# A helical minibinder against FlhC

The starting design is a 66-residue minibinder whose two helices lie against a largely helical surface of FlhC, a flagellar transcriptional regulator from Gammaproteobacteria.

Target sequence: MKLAAFHQFETAIALLQRGMHVSIVSHITHINPKTLRSLVREIHGKRPVSGQMTSSSGILRTRAVQASASVFAVLYRSSAGSRIFDGIELTDFLAAYDRYLALAGEITQPNTQKIPIDITQAWVIARDIQTGAAYFQSCRRCHIDYLLADDSRTPPSCPICALNKQGASQSVGE

Starting design: MSKEKKREELDKEFKKIKKKLRKKVKKVRKKSKDEDEENKIADLLGYLHKTADRILRFFERRIRRQ

Predicted structure:
């Protein structure tokens, strides 16, 4: 199994280079977390940042972050189609995240650096889409698909319409 | 459609959209030097979201056949 182990290490490096949480990389690759932490030091020159992972409801706490995460989710669905509801194909996930990050990077400024989601958050969203804990909703006004999390008390309105502060009111009075 | 061909078509559409997004960002930042940052982010997120949704609709249309 030397070739399979080599592919697992290639995968692990690709995920760690993108900053994925060690526990998730260990789950995906079956590589011992101790080995992965050593790889992080080689790749990034410092120890992995420890931290708690959150749910999709914890990620989608602001309108701006919800809109940004919805962009990732739509790109992910474009890449993998209906199979996103049955599992996570890693190649399709990474392609979608790389596209998302490139686009989000074009609009980000230092004071908005929290609006793009990181790869760990993107993975949590992909997992929650697979399980149904996160799902798409179509906006009745602008018809854009956006992401909702199952454990919210009530479904929020479309984040794009909310960010535009009653976009319909600007066309009223004609 | 094969996975490889789909990825090529996605890469083509992505490049077009990224180029258009860069132009949109430049315009917004030039016009809006003194404007509220919140409004700029909302405009750009809306544009980006609409653009990403267009990609999704493009591929769903091609897949809906038998």
């Amino acid at each position: 199994m030397k070739l399979a182990a080599f592919h697992q290490f290639e995968t692990a490096i690709a995920l760690l280079q993108r900053g994925m949480h060690v526990s998730i990389v260990s789950h995906i690759t079956h590589i011992n977390p101790k080995t992965l932490r050593s790889l992080v030091r080689e790749i990034h020159g410092k120890r992995p940042v420890s931290g708690q992972m959150t749910s999709s409801s914890g990620i989608l706490r602001t309108r701006a972050v919800q809109a940004s995460a919805s962009v990732f989710a739509v790109l992910y669905r474009s890449s993998a189609g209906s199979r996103i509801f049955d599992g996570i194909e890693l190649t399709d996930f990474l392609a979608a995240y790389d596209r998302y990050l490139a686009l989000a990077g074009e609009i980000t400024q230092p004071n908005t650096q929290k609006i793009p989601i990181d790869i760990t958050q993107a993975w949590v969203i992909a997992r929650d889409i697979q399980t149904g804990a996160a799902y798409f909703q179509s906006c009745r006004r602008c018809h854009i698909d956006y992401l909702l999390a199952d454990d919210s008390r009530t479904p929020p309105s479309c984040p794009i319409c909310a960010l535009n502060k009653q976009g319909a009111s600007q066309s009223v009075g004609e | 459609m094969s996975k490889e061909k789909k990825r090529e078509e996605l890469d083509k559409e992505f490049k077009k959209i990224k180029k258009k997004l860069r132009k949109k960002v430049k315009k917004v930042r030039k016009k809006s030097k003194d404007e509220d940052e919140e409004n700029k982010i909302a405009d750009l997120l809306g544009y980006l979201h609409k653009t990403a949704d267009r990609i999704l609709r493009f591929f769903e249309r091609r897949i809906r056949r038998q």

The binder's first helix runs past target R99, L103, E106 and I107, while its second crosses target V71 and L75 and reaches I144, D145 and I160. All structures and binding effects described here are computed, and none has been measured. Each set of mutations is made in the working design, the best found so far, and compared with it.

## Design 1: L56M

L56M leaves predicted binding essentially unchanged. Methionine keeps leucine's contacts with target V74, R77 and S78 and also reaches D145. The position seems to accept either flexible or branched hydrophobic bulk, and leucine stays.

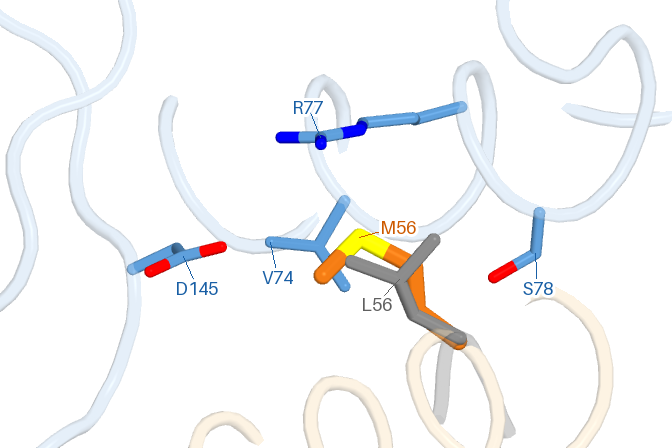
L56M beside target V74, R77, S78 and D145, with the old side chain gray, the new one orange and target residues blue. The close-ups each come from a single predicted structure, whose polar contacts are dashed; the text counts only contacts that most of the models share.

## Design 2: E37A/L48V

Predicted binding is impaired under E37A/L48V. Binder position 37 only grazes the target with either residue. Valine still meets target V71 and L103, but may fill the space between them less fully than leucine, and binder L45 loses target A64. Neither mutation is isolated, and neither is kept.

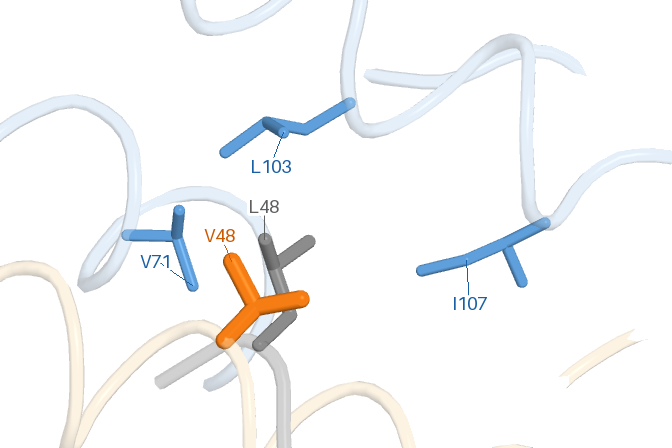
L48V with target V71, L103 and I107.

## Design 3: R22H/L45F/F59E

R22H/L45F/F59E is likely a large setback. H22 replaces the salt bridge to target E106 with a hydrogen bond. F45 gives up target A64 and reaches I115 and L163, while position 59 remains marginal. The binder shifts, loosening contacts along both helices. The bulky ring and the lost charge pair are both plausible causes, and the set is discarded.

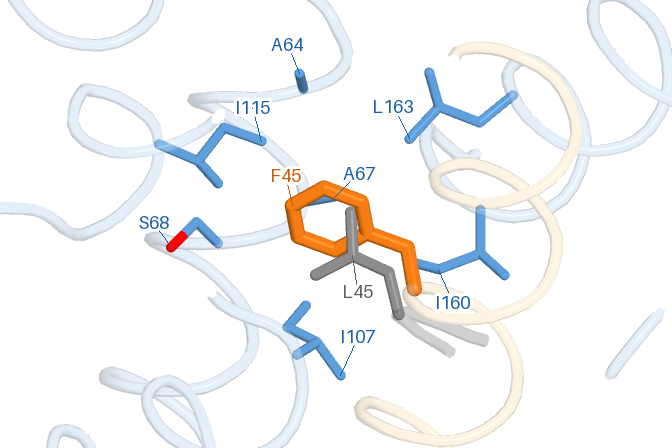
L45F among target A64, A67, S68, I107, I115, I160 and L163.

## Design 4: K3R

K3R is probably a neutral change. The lysine has no steady partner, and arginine merely brings a positive charge near target R83, at no evident cost. Lysine is retained.

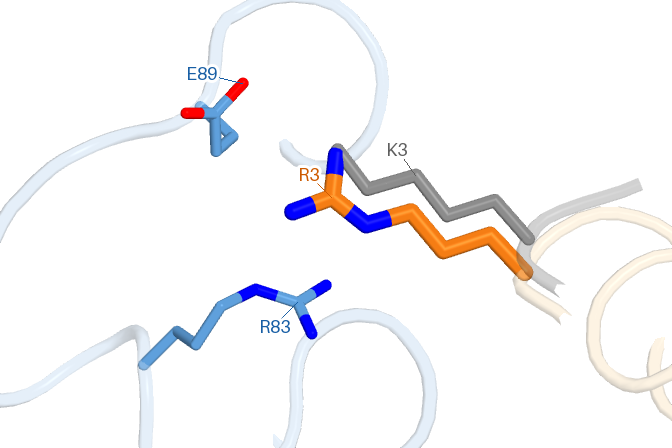
K3R near target R83 and E89.

## Design 5: F14W

With F14W, the binder is predicted to bind more weakly. Tryptophan keeps target R99 and L103 and adds A102, but binder L10, K18 and L21 lose target S79, L103 and I107, respectively. The larger ring may prop the first helix away from the surface, so phenylalanine remains.

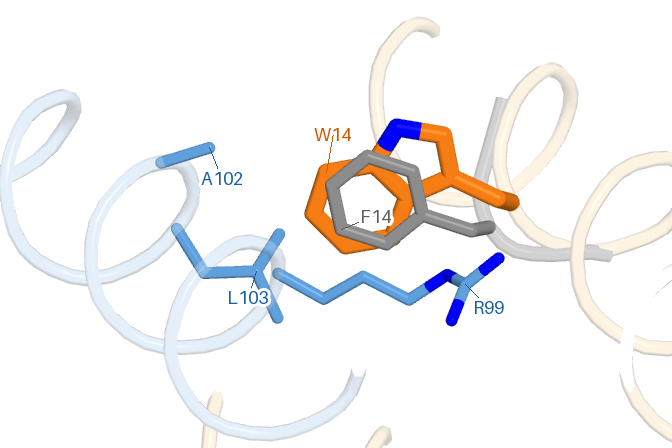
F14W against target R99, A102 and L103.

## Design 6: R22Q/R29M/A52Y

R22Q/R29M/A52Y greatly weakens predicted binding. The variant cannot be placed reliably, so only the old contacts offer clues. Binder R22 pairs with target E106, R29 hydrogen-bonds to the backbone of target I107, and A52 sits against target L75, where tyrosine may not fit. Any of these could matter, and all three are restored.

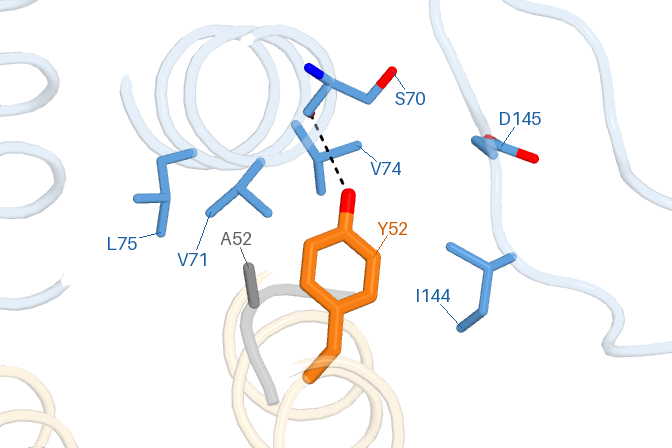
A52Y with target S70, V71, V74, L75, I144 and D145.

## Design 7: L10Q/R22Y/I41Q

Binding under L10Q/R22Y/I41Q is expected to be impaired. Q10 largely gives up leucine's packing against target S79 and R99, and Y22 touches target E106 without pairing with its charge. Q41 trades contact with target T112 for a hydrogen bond to the I107 backbone. The gains apparently fail to offset the losses, and the set is dropped.

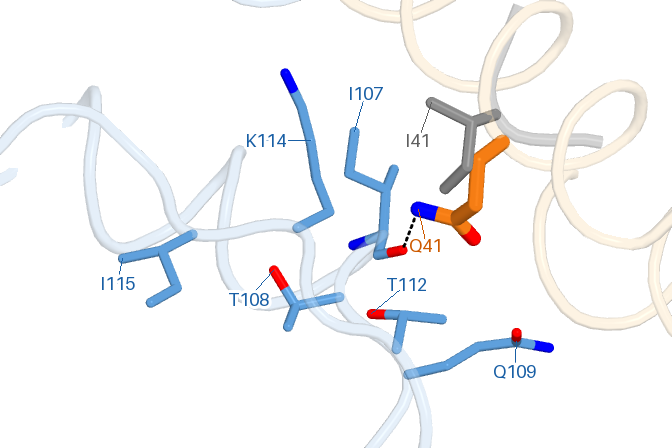
I41Q near target I107, T108, Q109, T112, K114 and I115.

## Design 8: F14Q

F14Q is likely a major setback. Without the ring that covers target L103 and R99, no dependable binding arrangement emerges. Together with the tryptophan result, this suggests that the site needs a hydrophobic group of about phenylalanine's size. F14 stays.

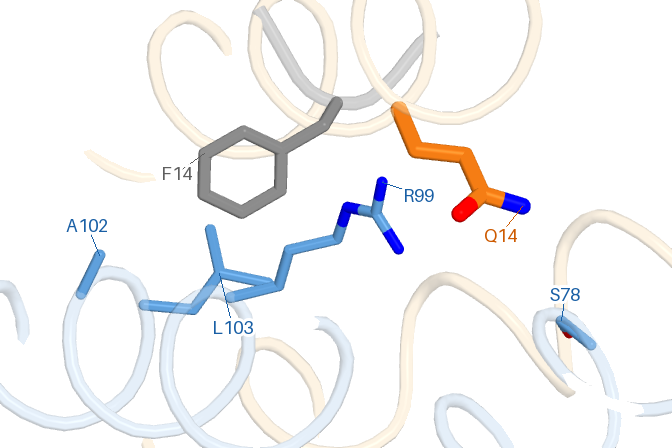
F14Q, laid onto the earlier design's pose, with target S78, R99, A102 and L103.

## Design 9: K18N/R22N

K18N/R22N probably makes a much worse binder. The long original side chains reach target L103 and E106, and with asparagines the binder's placement becomes uncertain. Lost reach and lost positive charge may both contribute, and neither mutation is adopted.

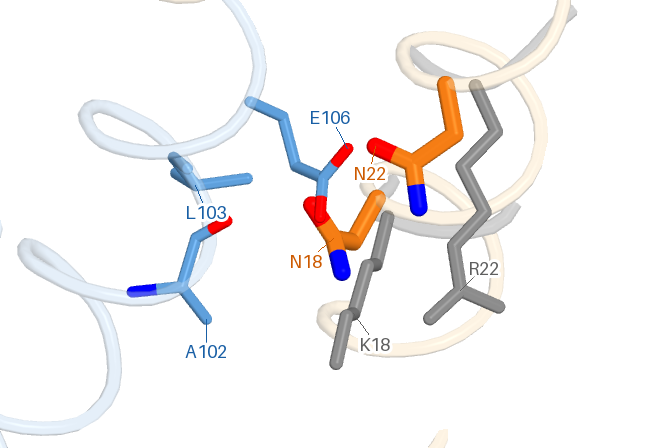
K18N/R22N beside target A102, L103 and E106.

## Design 10: H49L

With H49L, the binder is predicted to bind more strongly. Leucine gives up target Y146 and the hydrogen bond to the D145 backbone, but keeps V71, I144 and I160 and adds S70. Binder I17 also meets target L103. An aliphatic side chain appears to suit this mostly hydrophobic pocket better than a polar ring. H49L enters the working design.

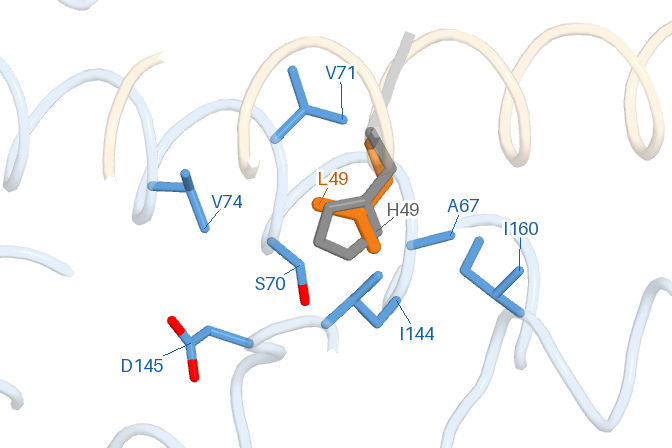
H49L among target A67, S70, V71, V74, I144, D145 and I160.

## Design 11: R29Q/K31Q/E38D

R29Q/K31Q/E38D leaves predicted binding about the same. Position 29 loosens its contact with target Q109, position 31 has no stable partner, and position 38 only brushes the target's C-terminal region. These peripheral sites appear tolerant, but the mutations are not kept.

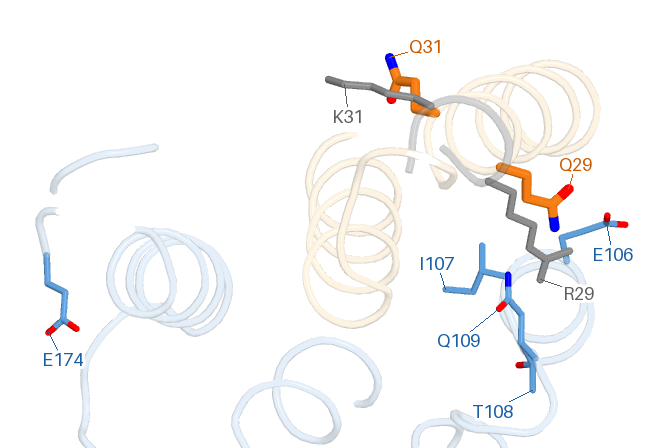
R29Q/K31Q with target E106, I107, T108, Q109 and E174.

## Design 12: G46A/I63A

Predicted binding improves under G46A/I63A. Alanine's methyl group rests against target I160, which glycine scarcely reaches, and alanine generally stabilizes helices. Position 63 has no steady contact before or after, making G46A the likelier contributor, although it is not tested alone. Both are carried forward.

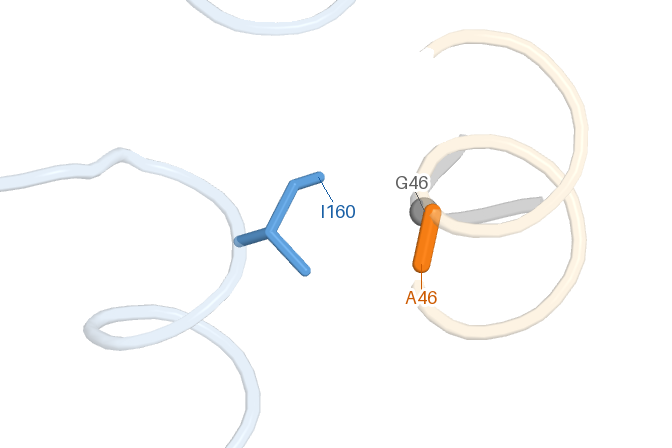
G46A against target I160.

## Design 13: N39R/A52T/E60I

N39R/A52T/E60I is likely an improvement. R39 reaches target G167 and hydrogen-bonds to its backbone, while T52 preserves alanine's contacts with target V74 and L75. I60 loses the salt bridge to target R77 but lies against V74, R77 and D145, with a backbone hydrogen bond to R77. The broader packing may outweigh the lost charge pairs, which include binder R7 with target D92. All three join the working design, with their separate contributions unknown.

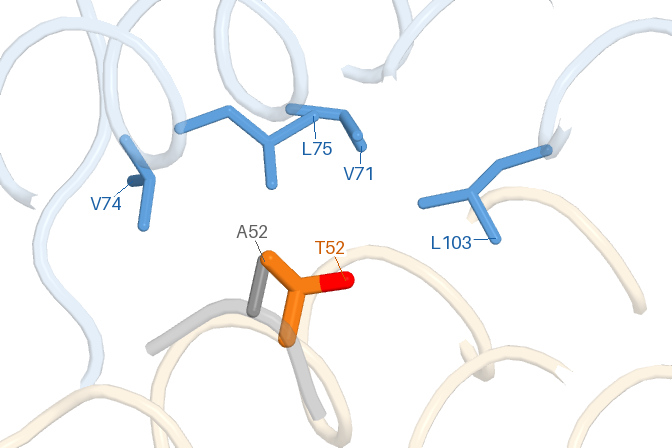
A52T with target V71, V74, L75 and L103.

## Design 14: L49Y

L49Y probably makes a far worse binder. Tyrosine hydrogen-bonds to the backbone of target D145 and Y146 but leaves A67, S70 and V71, and binder R29 and D53 lose their hydrogen bonds to the target backbone. Like histidine, this polar ring seems to fit the pocket less well than leucine, which stays.

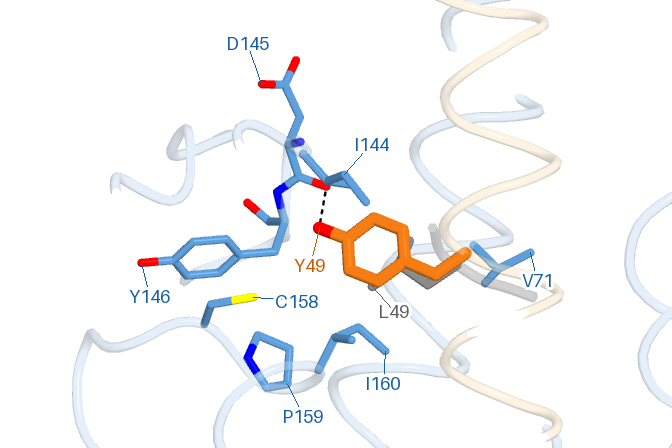
L49Y among target V71, I144, D145, Y146, C158, P159 and I160.

## Design 15: E37L

With E37L, the binder is predicted to bind much more weakly. Leucine makes closer contact with target Q109, and binder K18, V25 and R29 gain contacts, while K6 and L10 lose their hold around target S78 and S79. The first helix may tilt, but the contacts do not clearly explain so large an effect. Glutamate is retained.

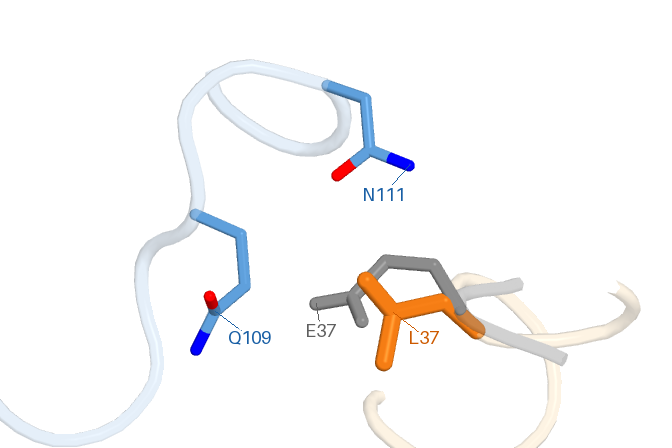
E37L near target Q109 and N111.

## Design 16: A46D

A46D sharply weakens predicted binding. Aspartate still touches target I160, placing a charge against a hydrophobic side chain. Despite some gains nearby, binder L49 loses target A67 and binder K50 loses I160. The cost of shielding a carboxylate from water, together with aspartate's poor helix propensity, plausibly explains the result. Alanine stays.

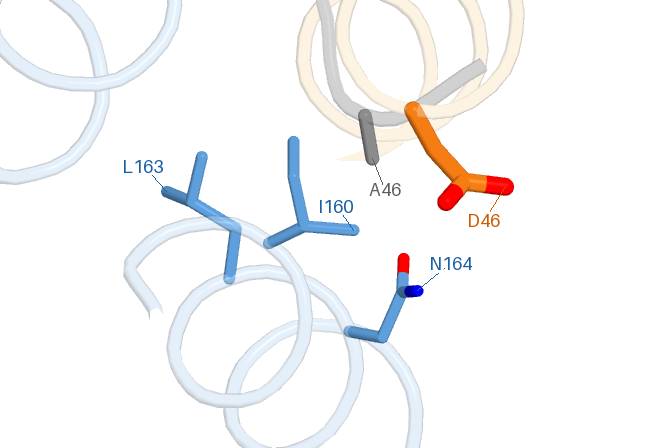
A46D beside target I160, L163 and N164.

## The final design and what FlhC favors

Design 13 is the best overall, carrying N39R/G46A/H49L/A52T/E60I/I63A. Its predicted binding is far better than that of the starting design, and its interface is modelled with confidence.

Final design: MSKEKKREELDKEFKKIKKKLRKKVKKVRKKSKDEDEERKIADLLAYLLKTTDRILRFFIRRARRQ

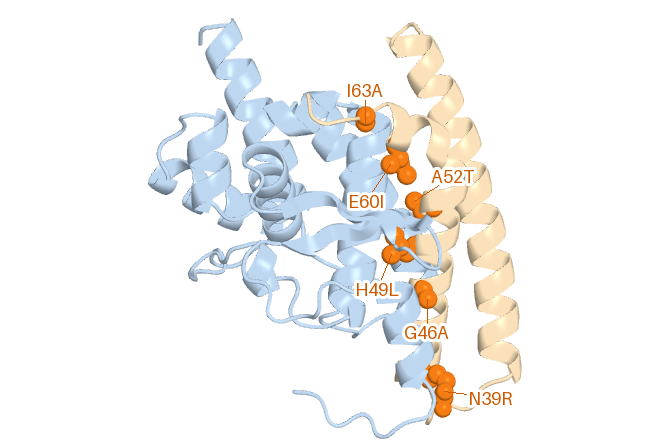
The final complex, with the target pale blue, the binder pale orange and side chains that differ from the start as orange spheres.

The predictions favor a hydrophobic core of closely matched side chains. The clearest preferences are phenylalanine at binder position 14, over target R99 and L103; leucine at 49, between target V71, I144 and I160; and alanine at 46, against target I160. Binder L21, L45 and L48 extend this core, with a small residue at 52 and isoleucine at 60, although evidence for these comes only from contacts or combined mutations.

At the rim, the models favor long basic side chains, with binder R22 at target E106 and R39 at the target G167 backbone, and pair binder D11 with target R99. Every design that replaces R22 fares worse, though each also carries other mutations. The predictions argue against tryptophan or glutamine at 14, polar rings at 49, aspartate at 46 and leucine at 37. On this surface, an added contact does not appear to help when it unsettles the packing around it.